# Fitting a helical minibinder to a bacterial DUF5615 protein

The target is a bacterial DUF5615 domain-containing protein: MAGPLLIDENLSPRLASAMAGFFPSSIHIRDAGLKGAADLEIWSFAQQRGFTIVTKDDDFRGLSLLRGAPPKVLWLVVGNTSTQTISRILLTRRDVIVSFIKEPNTSLLTLR

The starting binder is an 88-residue minibinder: DKNKKKEKRIEKKFLRALLKFVKVIMIIRAKKGGGDKKLKKKLKRLYKKMKKYYKQLKKVSKNPNLLQAAQKILKTAKKKMKKVMKRQ

The two are predicted to dock like this:
Amino acid sequence: MAGPLLIDENLSPRLASAMAGFFPSSIHIRDAGLKGAADLEIWSFAQQRGFTIVTKDDDFRGLSLLRGAPPKVLWLVVGNTSTQTISRILLTRRDVIVSFIKEPNTSLLTLR
Amino acid sequence: DKNKKKEKRIEKKFLRALLKFVKVIMIIRAKKGGGDKKLKKKLKRLYKKMKKYYKQLKKVSKNPNLLQAAQKILKTAKKKMKKVMKRQ
Repeated sequence: MAGPLLIDENLSPRLASAMAGFFPSSIHIRDAGLKGAADLEIWSFAQQRGFTIVTKDDDFRGLSLLRGAPPKVLWLVVGNTSTQTISRILLTRRDVIVSFIKEPNTSLLTLR
Repeated sequence: DKNKKKEKRIEKKFLRALLKFVKVIMIIRAKKGGGDKKLKKKLKRLYKKMKKYYKQLKKVSKNPNLLQAAQKILKTAKKKMKKVMKRQ
């Protein structure tokens, strides 16, 4: 089992539920009390609480490249696609994501 | 609220400038000889832009943790910029 995911605002809260079997305690930012929060607040929360951020946004990429983990960032470059398709991608690639989260010297994973 | 919307907008501009800054750092680090004068000038301009947005953020934000995080980012960016400026 790998550490928890923090699902960014522009992704469905259903992704947190869908991933919970492999990433226990995963939550969406609205359920973390972070609805409408600035990206730096989300970054700090994830760092302090041991989350990996899952996002479609480019804004966390610069932070990750500058500072590195923690937190780790999973950047989805998936275009305009359904929550169902995103869930399938994450579940299909779950072993890669688990390895990424556990690896001590990685900070950013891009999934297409 | 109005200040919260401004805060998010300014933070976005700060983070966009950061991404451009990091991309220029990566280009300079990949070049033998440490990058040309134009790239180093661009890097300085991007750093100054980040500082400008940080100053704007200080005027509208009531969130001390956000401001501290942005300040730490500026400190780290300055350190990385100094390293690439010293190469050669």

The site spans two mostly helical stretches of the target. One carries the hydrophobic L40 and W43 beside the acidic D39 and E41. The other runs from the acidic D58 and D59, past G62 and the leucines L63, L65 and L66, to R67. The binder faces them with its helices 1 and 3.

All structures and outcomes here are computed predictions, untested by experiment. Each mutant is made from the running best and compared with it.

## Around target L40

According to the predictions, E11N with L18H appears to compromise binding severely. In the starting binder, E11 rests against target A38, D39 and L40 and hydrogen bonds to the backbone of the last two, while L18 meets target G62, L63 and L66. The mutant cannot be placed reliably. A polar histidine may suit those leucines poorly, but either mutation could be responsible.

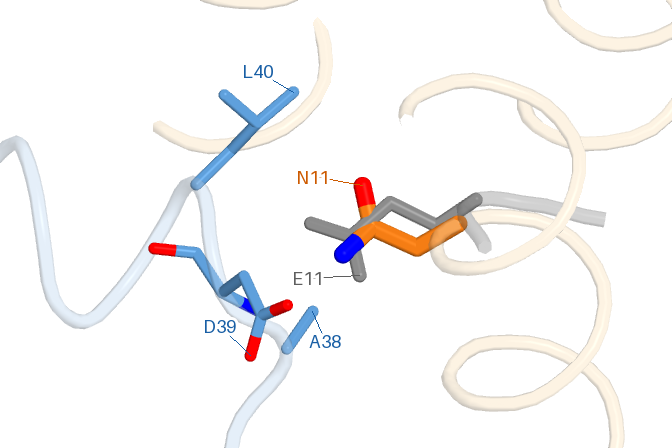
Binder E11N beside target A38, D39 and L40, with the old side chain gray, the new one orange and target residues blue. Dashes in these pictures mark polar contacts in a single prediction; some don't hold up in repeat predictions, and the text doesn't count them.

Here E11D is examined together with A70K. Predicted binding is greatly diminished, and no dependable binding arrangement emerges. Aspartate keeps the binder's negative charge near target D39 and may be too short for the backbone hydrogen bonds. Binder A70 only grazes target L40, so a long, charged lysine might also crowd that spot.

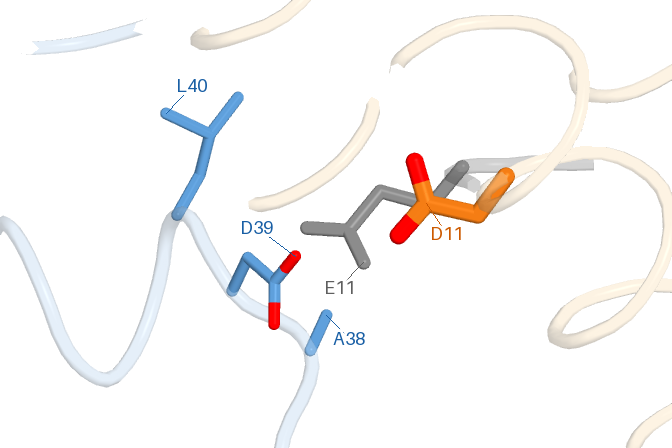
Binder E11D with target A38, D39 and L40.

Modeling suggests that, with E11V and N63R, the binder gains affinity, and this mutant becomes the running best. Binder V11 gives up the backbone hydrogen bonds but still touches target A38 and L40, without setting an acid beside D39. In a binder loop, R63 turns a hydrogen bond with target E41 into a salt bridge. Both mutations plausibly suit this acidic edge, though their effects cannot be separated.

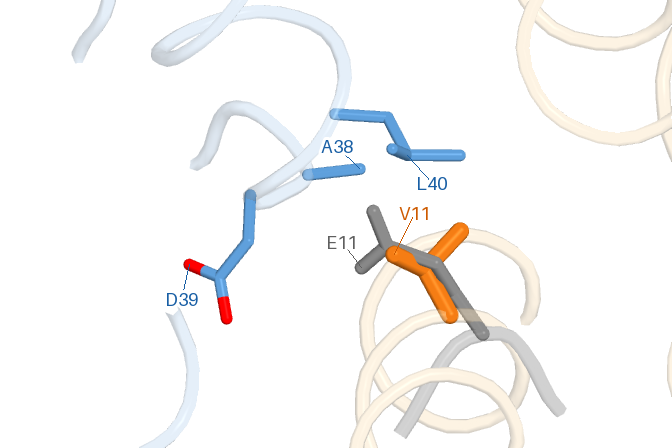
Binder E11V with target A38, D39 and L40.

In the model, K12Y with L66H appears to weaken binding drastically, leaving the binder's position uncertain. In the running best, binder K12 forms salt bridges with target D39, D57 and D59, and binder L66 leans on target L40. Losing the charge, the hydrophobic contact or both could explain the drop.

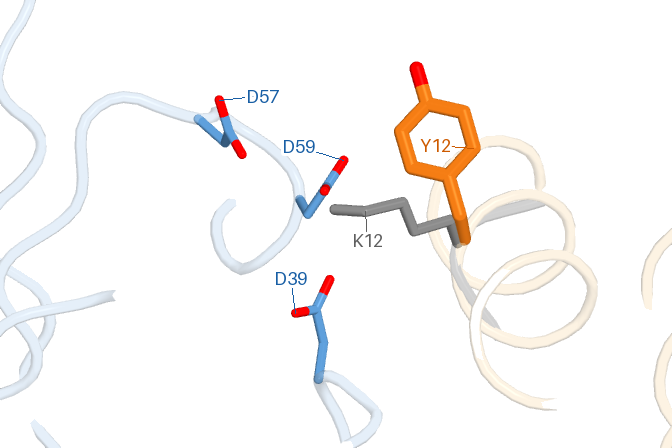
Binder K12Y, laid onto the earlier design's pose, with target D39, D57 and D59.

## Helix 3 and the neighboring scaffold

Next come A70G and K80E. Computed binding falls sharply, with no trustworthy placement on the target. Glycine removes the binder's light touch on target L40 and tends to loosen helices, while glutamate shortens binder residue 80, which lay against target L66, and reverses its charge. Either could matter.

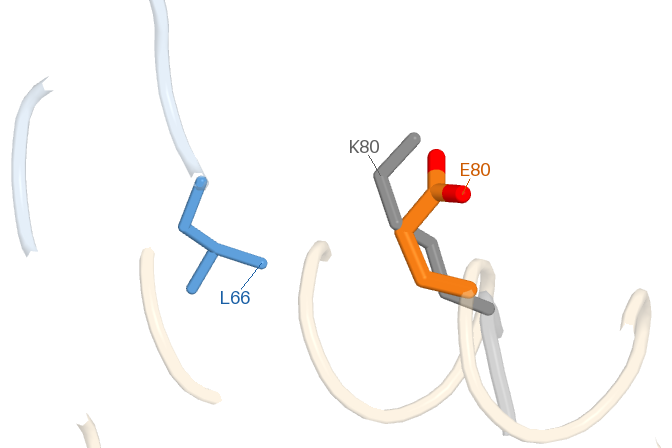
Binder K80E with target L66.

Modeling suggests that the binder retains about the same affinity upon L57M, so the running best stays. Neither side chain at this helix 2 position holds a contact with the target. Binder R63 picks up some packing against target E41, to no clear benefit.

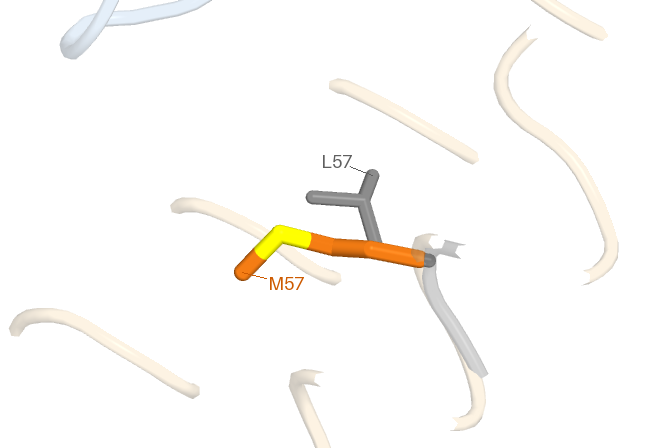
Binder L57M, with no target residue close enough to draw.

By prediction, the binder mutation L66I appears neutral and is not kept. Leucine sat against target L40, whereas isoleucine only brushes target A38, L40 and E41, and binder I73 also loses its contact with L40. The position seems to tolerate a second hydrophobic shape.

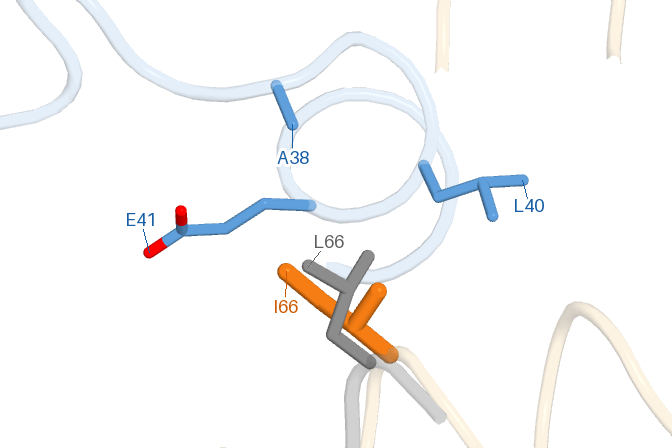
Binder L66I with target A38, L40 and E41.

Here K72E is examined. Predicted binding is enhanced, and the mutation is carried forward. Neither lysine nor glutamate makes a lasting target contact from this helix 3 position at this stage, so the contacts do not explain the gain. Trimming the positive charge of a lysine-rich binder is one possible reason.

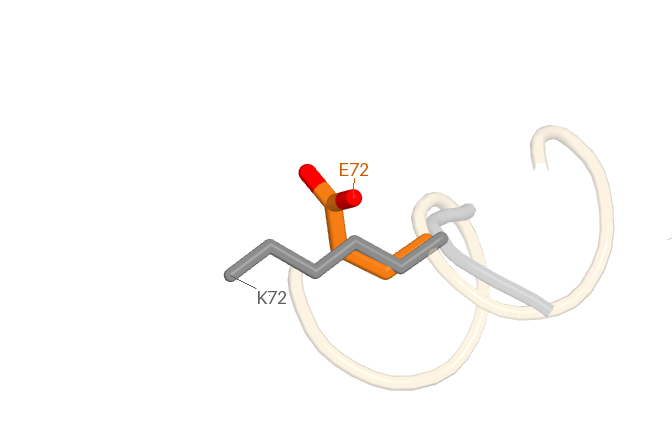
Binder K72E, with no target residue near enough to show.

Modeling indicates that, upon I73S, the binder gains affinity, giving a new running best. Isoleucine lay against target L40 and L63, while serine hydrogen bonds to target R67. Contacts on binder helix 1 change too: K8 reaches target G36, F14 and L15 reach target L40, and L19 leaves target R61 and G62. A smaller side chain may let the helices settle differently while offering the arginine a polar partner.

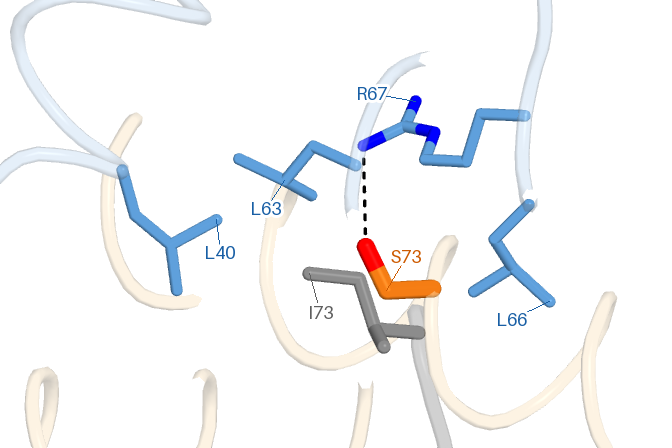
Binder I73S with target L40, L63, L66 and R67.

In the calculations, K52G appears to make little difference, and the running best is unchanged. This position on binder helix 2 has no persistent target contact before or after, which probably explains the tolerance.

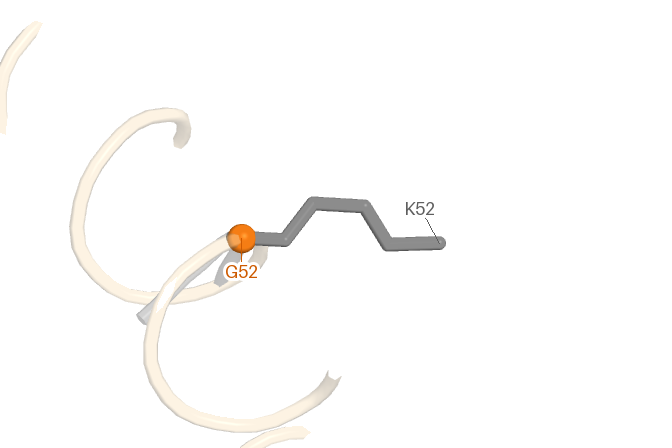
Binder K52G, with no target residue within drawing range.

## The two ends of the site

The next mutant combines K8L and A77F. Predicted binding is much reduced, and the model finds no reliable way to seat the binder. Binder K8 had touched target G36 at one end of the site, and binder A77 had touched target L66 at the other. Phenylalanine may be too bulky for the alanine's space, but K8L could contribute as well.

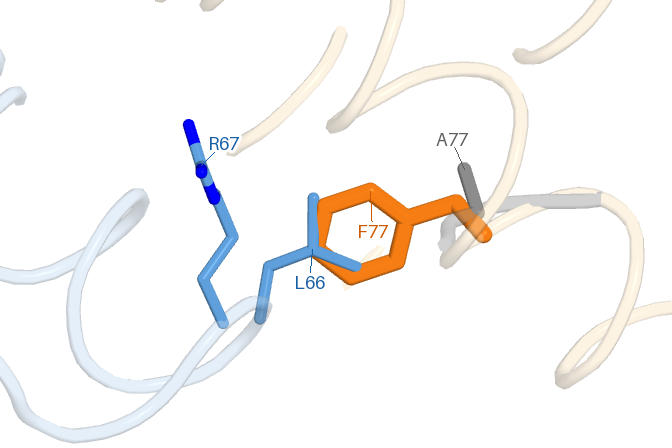
Binder A77F, laid onto the earlier design's pose, with target L66 and R67.

Modeling suggests that, upon K12Y alone, the binder loses a great deal of affinity. Lysine formed salt bridges with target D57 and D59, whereas tyrosine merely skims D59, and binder K8 loses target G36. This mutation is therefore damaging even without L66H, most likely because a neutral ring cannot replace a positive charge among aspartates.

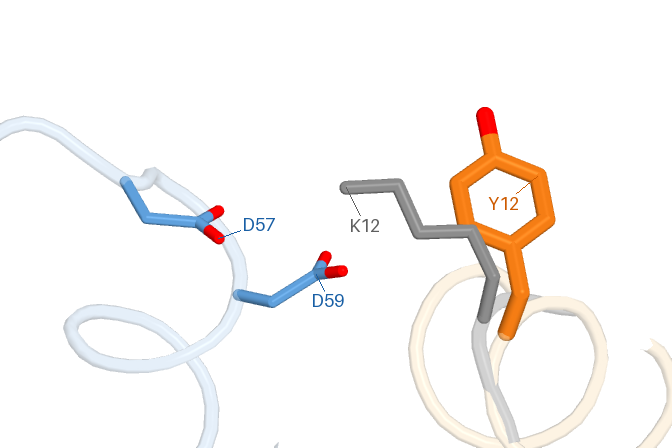
Binder K12Y with target D57 and D59.

## Between target W43 and the L65 to R67 stretch

According to the model, L18V with A69V appears to boost binding, and both join the running best. Binder V18 keeps target L66 but lets go of G62 and L63, while binder L19 regains target G62. Binder V69 keeps alanine's contact with target L40 and its backbone hydrogen bond to R67, and now also reaches target W43 and S44. That broader packing may drive the gain, although neither mutation is tested alone.

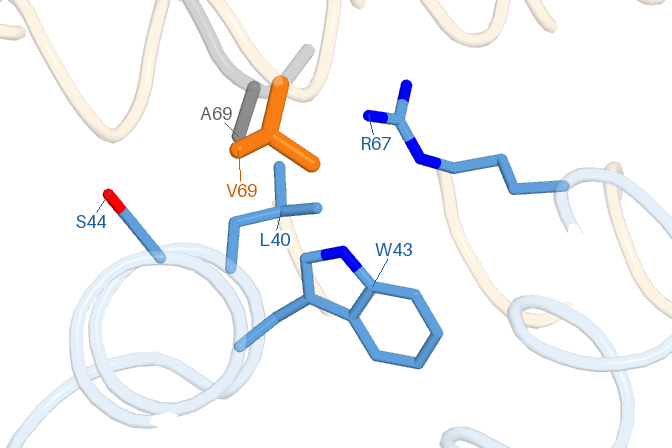
Binder A69V with target L40, W43, S44 and R67.

Here V22A is examined. Predicted binding is essentially unaffected, so valine stays. Alanine on binder helix 1 keeps target L65 but loses target L66. New contacts elsewhere, including binder M26 against target L65 and a hydrogen bond from binder K8 to the backbone of target G36, may compensate.

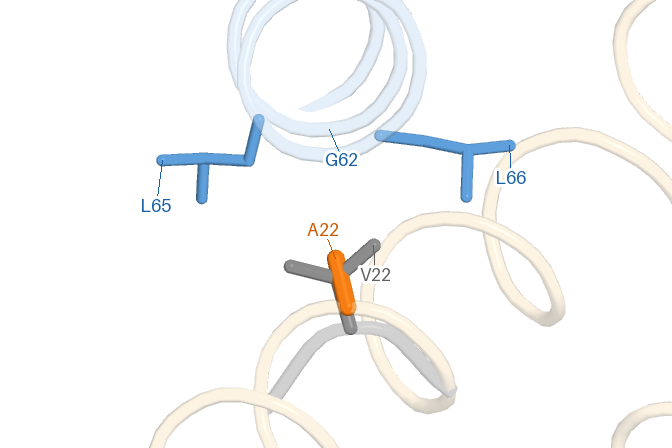
Binder V22A with target G62, L65 and L66.

Modeling suggests that, with K23W and S73Y, the binder loses affinity. Binder W23 removes a positive charge near target R61 but finds no stable contact. Binder Y73 trades the hydrogen bond to target R67 for one to W43 and presses against target W43, L63, L66 and R67. Meanwhile, binder V69 loses target L40 and binder F21 loses target L66. The large ring may displace useful packing, though K23W could share the blame.

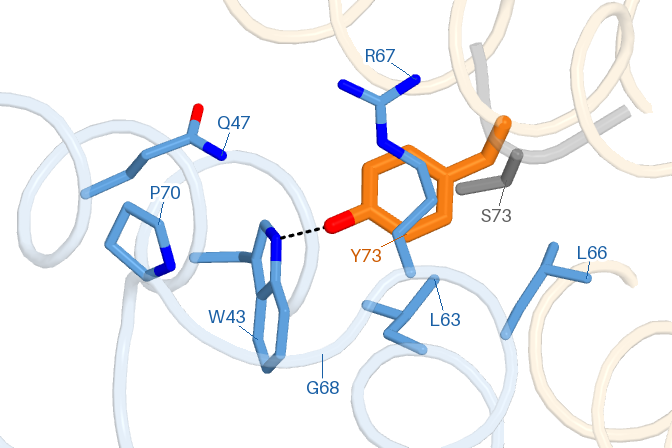
Binder S73Y with target W43, Q47, L63, L66, R67, G68 and P70.

By prediction, T76I appears neutral and is not carried forward. On binder helix 3, isoleucine keeps threonine's contact with target L66 and adds one with R67. The extra hydrophobic surface seems to offer little beside a charged arginine.

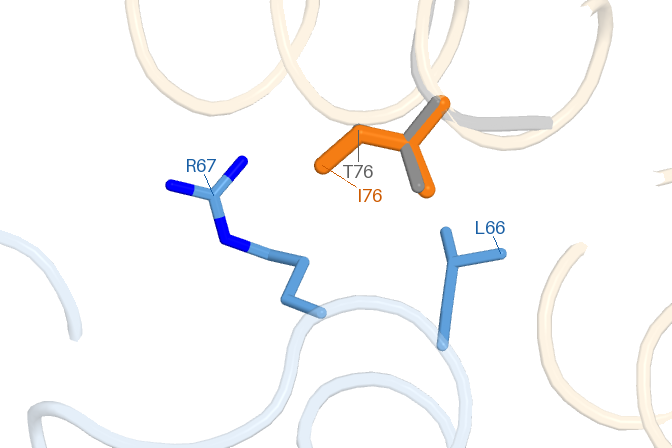
Binder T76I with target L66 and R67.

## The whole interface

The overall best design carries E11V, L18V, N63R, A69V, K72E and I73S. It is predicted to bind far better than the starting binder, with a confidently modeled interface.

Its sequence is: DKNKKKEKRIVKKFLRAVLKFVKVIMIIRAKKGGGDKKLKKKLKRLYKKMKKYYKQLKKVSKRPNLLQVAQESLKTAKKKMKKVMKRQ

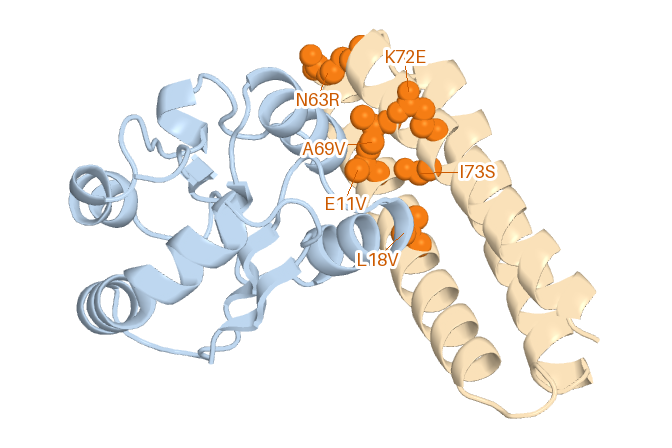
The whole final complex, with the target pale blue, the binder pale orange and side chains that differ from the start as orange spheres.

The predictions favor a binder that covers the target's leucines with hydrophobic side chains. Binder V11, F14, L66 and V69 surround target L40, with V69 extending to target W43. Binder L15 meets target L63, and binder V18, F21 and V22 gather on target L66.

Around that core, they favor complementary polar groups. The clearest case is a lysine at binder position 12, facing target D59 and its acidic neighbors. Target R67 is served by a small hydrogen-bonding serine at 73 and, in the final model, a salt bridge from binder E72. Support for binder R63 is weaker, since it arrives alongside E11V and its salt bridge is absent from the final interface.

The predictions argue against replacing binder K12 with a neutral aromatic residue. More tentatively, because these mutations come in pairs, they disfavor short polar residues at binder position 11, histidine at 18 or 66, lysine or glycine at 70, and bulky rings at 73 or 77.